The target is a DUF2730 domain-containing protein from Pseudomonadota, possibly just one domain of it. Its site is a long, mostly helical surface where hydrophobic side chains lie among charged ones.

Target sequence: MTPAEISQYLGLALAIIALLGHAKGYFSSGEKTLTTQVNQFKTDMTPRVEKAETKLIEYDRRIQALEGDFKHLPSKDDIHGLMLSVEVIRGELGKMSETHDGVKRAVSRIEGYLLDERPKP

The starting binder, an 82-residue minibinder with two helices: DKRELEKKLRKILREIRKKQKKLQAAQKKLKELIKDASDDDPVKSFKKIIKALRKIKKMNKELTSLQKKALKVVIELKEASA

The two are predicted to dock like this:
């Protein structure tokens, strides 16, 4: 995602929040909004975190298997196969950053509601 | 206590942000190690690569644990705000 695309997402989010801030019901229903946000967060993030925990256990086993295979004095073909496996695990671990980013953003949004802070430009 | 929970949540968010930055750097370093492996002693290069991969796995585990903590604190804050 480019810096320009990030700026567009932030601008859109701020515009949406500004429109909601014009509604008197937005302030009077602050607790209901927080409850909805926390329930949404729990429903969306809990299974993602649990899946990440399960995958990390699997990746630990796969890394241990790679170390064991390497111990047997690998040939060039064996090392090529091990390197392909490393690339797969690296890519899958890299994709976990989407979960980390999603949780961070959701928690930051809830923190903003609790502090009665307006979203920053 | 609501104020104490808010303070804890901010601390967790700060830790998450810090570790995500370190994870991004570790991912970049691992990509470079893999790229350079074809030019050097492949056995020595593989040892470096597997060590870096374990570091990234550990960092992901720590981040996942922090996220689980944040989820729990957010739920506790909802209860304290009710």
């Amino acid at each position: 995602m480019t810096p320009a695309e990030i700026s567009q997402y932030l601008g859109l989010a701020l515009a949406i929040i500004a429109l909601l801030g014009h509604a008197k019901g937005y302030f009077s229903s602050g607790e209901k909004t927080l409850t909805t946000q926390v329930n949404q967060f729990k429903t969306d993030m809990t299974p993602r975190v649990e899946k990440a925990e399960t995958k990390l256990i699997e990746y630990d086993r796969r890394i241990q298997a790679l170390e064991g295979d390497f111990k047997h004095l690998p040939s060039k073909d064996d090392i090529h196969g091990l390197m392909l496996s490393v690339e797969v695990i690296r890519g899958e671990l890299g994709k976990m950053s989407e979960t980390h980013d999603g949780v961070k953003r959701a928690v930051s949004r809830i923190e903003g509601y609790l502090l009665d802070e307006r979203p920053k430009p | 206590d609501k104020r104490e929970l808010e303070k804890k949540l901010r601390k967790i968010l700060r830790e998450i942000r810090k570790k995500q930055k370190k994870l991004q750097a570790a991912q970049k370093k691992l990509k470079e190690l893999i790229k350079d492996a074809s030019d050097d002693d492949p056995v020595k290069s593989f040892k470096k690569i597997i060590k870096a991969l374990r570091k990234i796995k550990k960092m992901n585990k720590e981040l996942t644990s922090l996220q689980k903590k944040a989820l729990k604190v957010v739920i506790e804050l909802k209860e304290a705000s009710a």

All structures and outcomes here are computed predictions, and none was measured. Each mutant is compared with the reference, the best design so far, and edits always name binder residues.

What does L53M+V74F do to the starting design? Computed binding goes down. In the reference's second helix, L53 nestles among target I63, V86, I89 and R90, while binder V74 meets target V38, F41, V107 and I110. Longer or bulkier side chains may fit poorly, but the mutant cannot be placed reliably, and neither edit can be singled out.

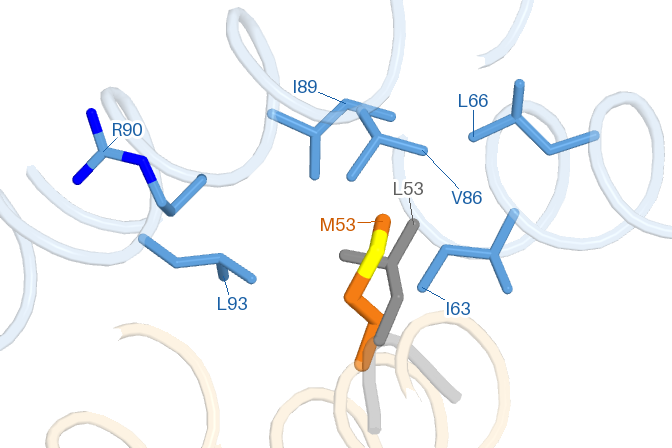
L53M among target I63, V86, I89 and R90, with the old side chain gray, the new one orange and target residues blue. The close-ups each come from a single predicted structure, whose polar contacts are dashed; the description keeps to bonds found in a majority of the models.

How about K31E+L71A+V74L? It scores level with the reference and is not kept. Binder E31 replaces a like-charge pairing with a salt bridge to target R90, but binder A71 loses target T46, and binder L74 keeps only target I110. Better charge matching may offset thinner packing.

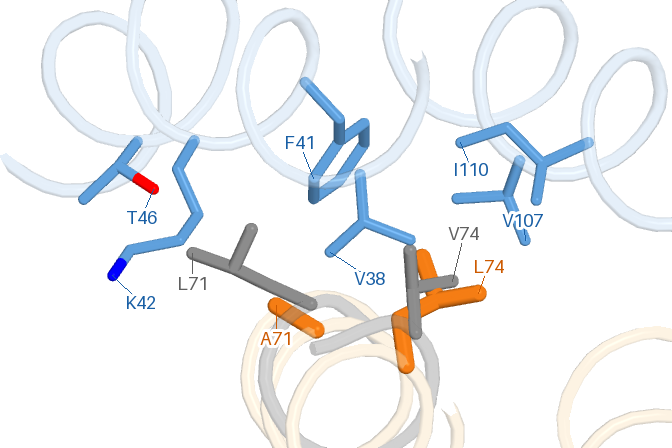
V74L and L71A beside target V38, F41, T46, V107 and I110.

What if lysines come in, as I34K+I50K+N60K? This is a predicted loss, with no dependable pose. In the reference, I34 lies against target M83 and E87, binder I50 against target I63, L66 and E67, and binder N60 hydrogen-bonds to target H100. Burying charge at such packed positions is plausibly costly, even with glutamates nearby.

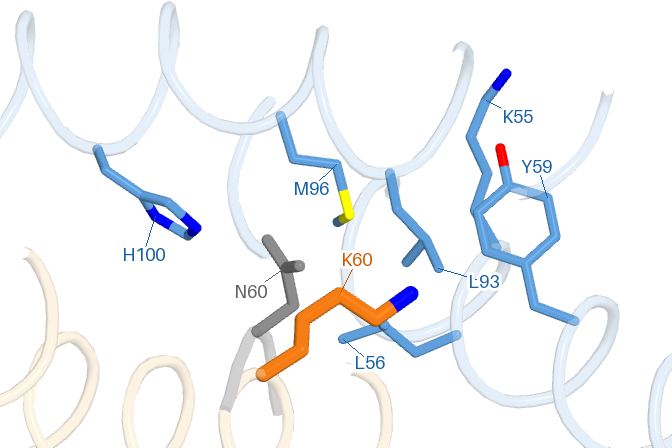
N60K, overlaid on the reference's pose, near target L56, L93, M96 and H100.

Where does L23H+L53I land? It scores below the reference, and its placement is uncertain. Binder L23 only grazes target H100, whereas binder L53 is well surrounded. Isoleucine branches closer to the backbone than leucine and may suit that pocket less, though the histidine could also be responsible.

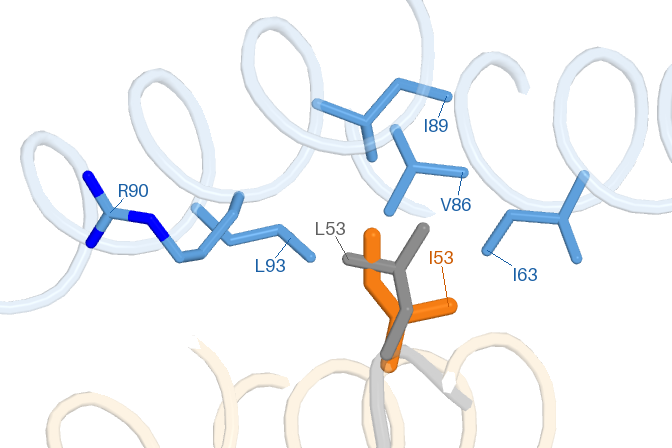
L53I with target I63, V86, I89, R90 and L93.

And in other company, as R10K+L53I+K68A? These edits are predicted to diminish binding, leaving no trustworthy pose. In the reference, R10 and K68 form salt bridges with target E111 and E53, respectively, and alanine cannot keep the latter. Every mutant replacing binder L53 has fallen, which suggests, without isolating it, that leucine's shape matters.

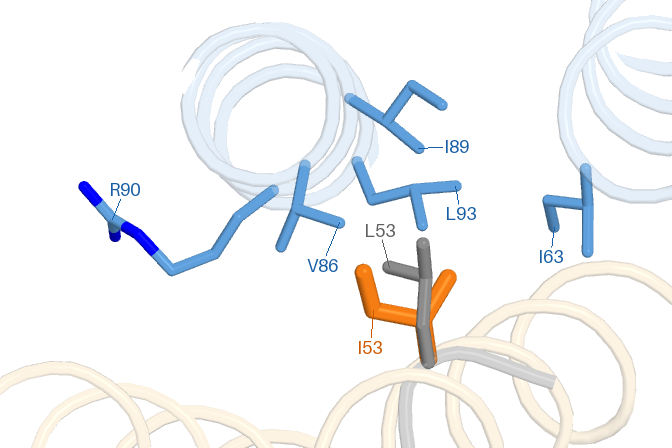
L53I facing target I63, V86, I89, R90 and L93.

What follows from R14K+Q20N+Q67A? Computed binding goes down. Binder R14 has no steady partner, but binder Q20 and Q67 hydrogen-bond to target D101 and H100, respectively. Shortening both might loosen the polar middle of the interface, although the new contacts are too uncertain to tell.

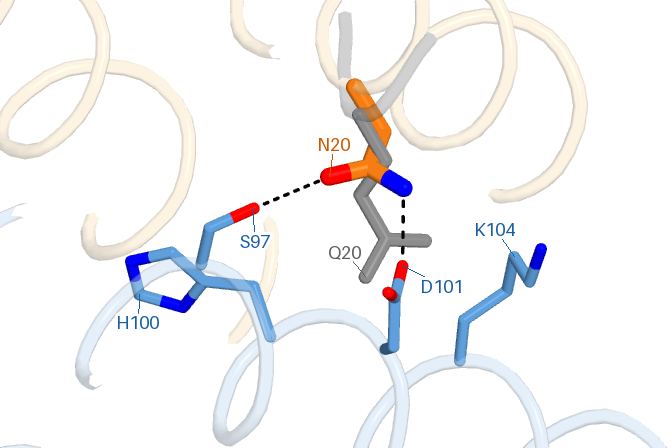
Q20N near target S97, H100, D101 and K104.

How does I34L+F46Y+K61R fare? It is predicted to be harmful, and no clear binding arrangement emerges. Binder F46 sits among target F70, L82, M83 and V86, an oily patch that may not welcome tyrosine's hydroxyl. Reshaping binder I34 could matter too, while binder K61 only brushes target L56.

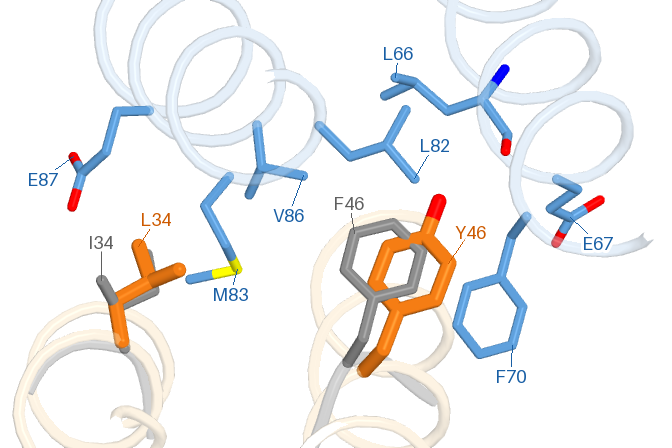
F46Y and I34L, overlaid on the reference's pose, with target F70, L82, M83, V86 and E87.

What would you expect of A37I+K57E? It scores below the reference, without a settled pose. Binder A37, in the loop, hardly reaches target M83. Binder K57 lies along target L56, I63 and L93 and forms a salt bridge with target D60, so a glutamate there may be repelled.

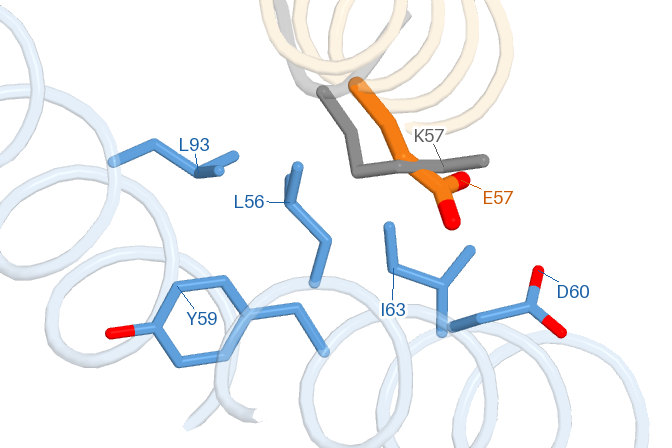
K57E beside target L56, Y59, D60, I63 and L93.

What happens with L13N+T64V? The answer is a large predicted gain, and this mutant becomes the reference. On the first helix, binder N13 keeps leucine's contacts with target V107 and E111 and adds a hydrogen bond to E111, which loses its salt bridge to binder R10. On the second, binder V64 still meets target E53 and now reaches target L56.

Valine is shaped like threonine, with a methyl in place of the hydroxyl, so it should suit a leucine neighbor. Each edit seems to match its surroundings better, one more polar and one less, but their shares cannot be separated.

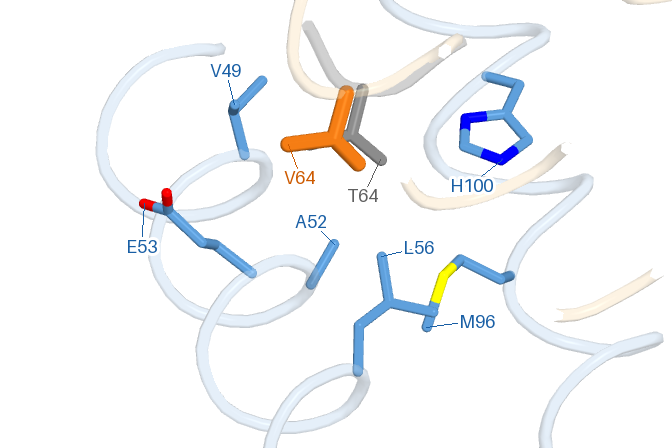
T64V among target V49, A52, E53 and L56.

From here, what does F46L+R54H do? Computed binding goes down sharply. Binder L46 keeps target F70, L82 and M83 but no longer reaches I79 or V86. Binder H54 offers target E67 a hydrogen bond where arginine made a salt bridge. A less filled patch and weaker charge pairing may both contribute.

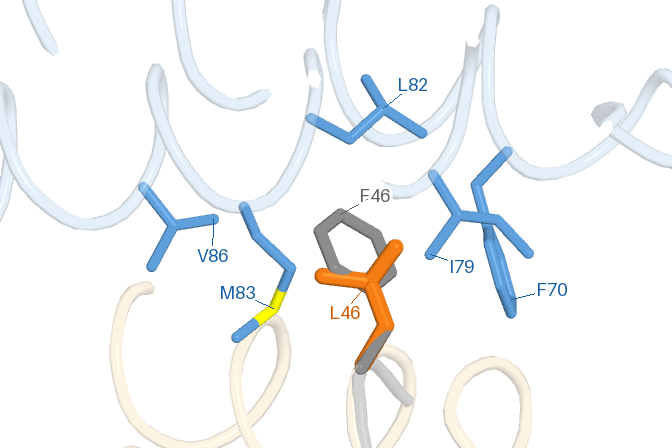
F46L against target F70, I79, L82, M83 and V86.

And V43K+K57F+V74L? It is predicted to boost binding, and all three edits pass into the reference. Binder F57 gives up the salt bridge to target D60 but still lies against L56, D60 and I63, and adds target Y59. Binder L74 adds target I110 to V38 and F41, while binder K43 touches target F70 and I79 just as valine did. Broader hydrophobic packing probably outweighs the lost charge pair.

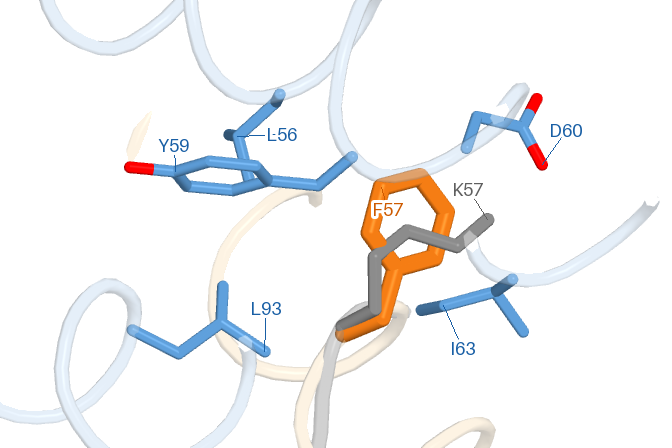
K57F with target L56, Y59, D60 and I63.

Does R3E+Q20N change anything? Computed binding holds steady, and the reference stays. Binder E3 just skims target R118, where arginine had no steady contact. The shorter binder N20 loses the hydrogen bond to target D101, while binder Q27 gains hydrogen bonding to target R90, perhaps in compensation.

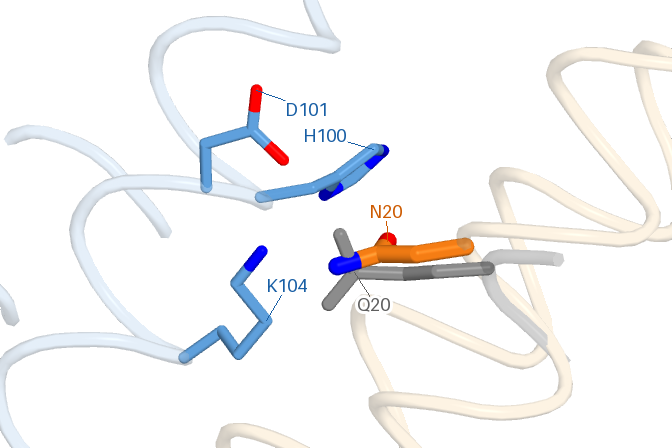
Q20N beside target H100, D101 and K104.

What comes of F46M+F57L? The pair is predicted to be harmless but is not adopted. Binder M46 loses target V86 yet holds I79, which leucine at this position did not. Binder L57 meets the same target residues as phenylalanine, suggesting that this spot needs hydrophobic bulk more than a ring.

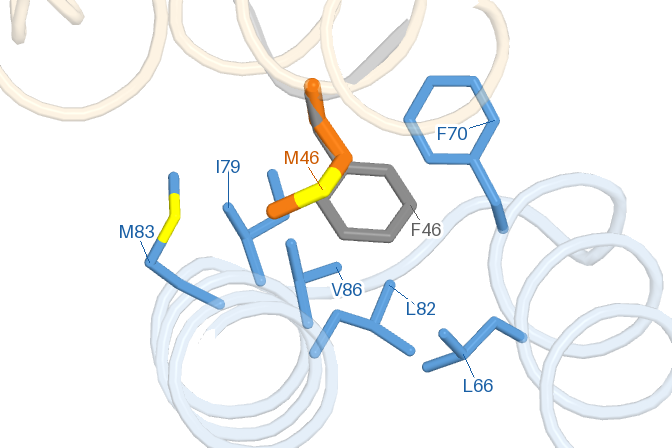
F46M among target F70, I79, L82, M83 and V86.

How does Q20N+K61M+L77I compare? It scores about the same, so the reference stands. Binder N20 again lets go of target D101, while binder M61 and I77 settle against target L56 and L114, which their predecessors scarcely reached. These small changes may cancel.

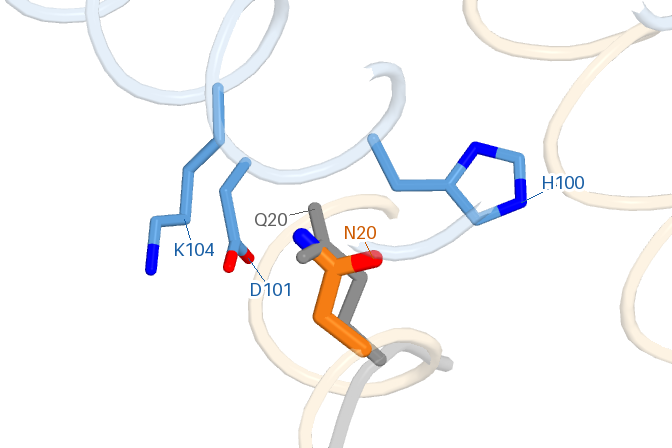
Q20N facing target H100, D101 and K104.

What about D39T+K43R, in and near the binder's loop? There is no predicted gain or loss, and neither edit is kept. Binder T39, like the aspartate, only brushes target K76. Binder R43 adds hydrogen bonds to the backbone of target L73 and P74; the contacts do not explain why this brings no benefit.

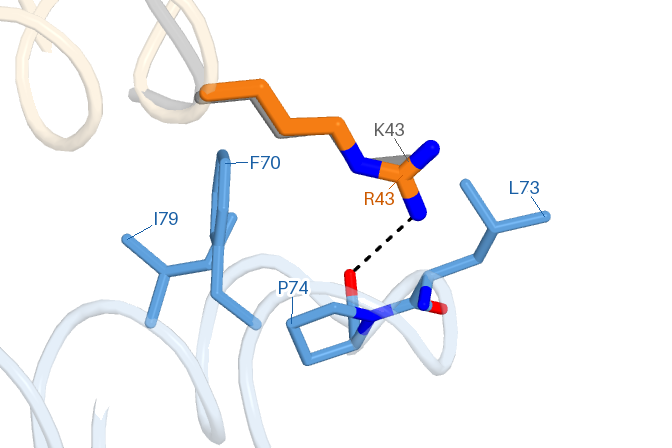
K43R near target F70, L73, P74 and I79.

Where does K61M+Q67G+L71G leave us? Computed binding is about unchanged, and the reference remains. Binder G67 loses the hydrogen bond to target H100, and binder G71 gives up packing against target F41, K42 and T46. Glycine also tends to destabilize helices. Binder M61 gains target L56, which may compensate, or the removed side chains may simply contribute little here.

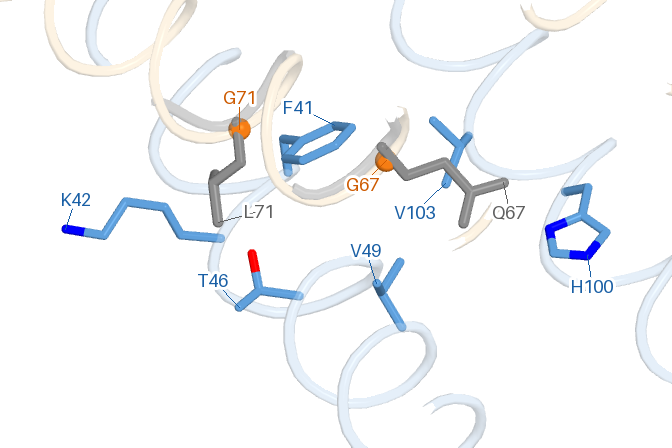
Q67G and L71G with target F41, K42, T46, V49, H100 and V103.

What is the effect of L63M+Q67M? It is a predicted loss. Binder M63 touches target H100 as leucine did. Binder M67 adds packing against target T99 and H100, but the histidine loses its hydrogen bonds from binder positions 67 and 60. Since glycine at 67 is tolerated, crowding or the disturbance of binder N60 seems a likelier cause than the missing glutamine alone.

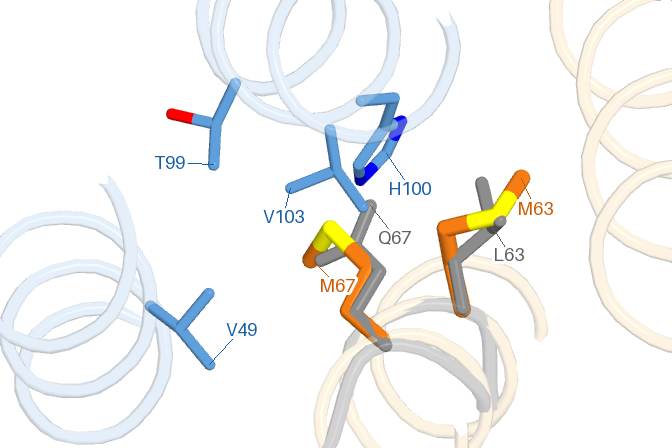
Q67M and L63M beside target V49, T99, H100 and V103.

The best design therefore carries L13N+V43K+K57F+T64V+V74L. It scores far above the start, and its interface is predicted with confidence.

Final sequence: DKRELEKKLRKINREIRKKQKKLQAAQKKLKELIKDASDDDPKKSFKKIIKALRKIFKMNKELVSLQKKALKVLIELKEASA

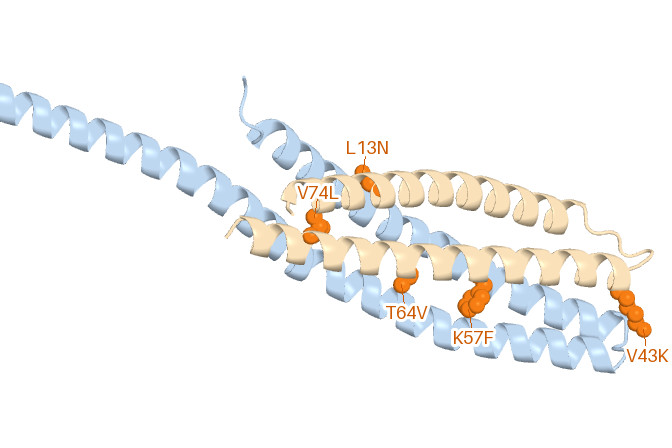
The final complex, with the target pale blue, the binder pale orange and side chains that differ from the start as orange spheres.

So what does this target want? Because the edits come in groups, each preference is an inference. The predictions favor a long hydrophobic stripe on the binder's second helix: phenylalanine or methionine at 46 for the patch around target F70 and I79, isoleucine retained at 50, and leucine at 53 between target I63 and V86. The stripe continues with phenylalanine or leucine at 57 and valine at 64, both against target L56, and leucine fits at 74 near target F41 and I110.

They also favor well-placed polar partners: binder N13 for target E111, binder R54 for target E67, and binder N60 for target H100. Binder positions 20, 43, 61 and 71 look more forgiving in the best design. The edits to avoid, as far as the predictions go, are lysines at packed positions 34, 50 and 60, an acid at 57 facing target D60, methionine or isoleucine at 53, tyrosine or leucine at 46, and paired methionines at 63 and 67 around target H100.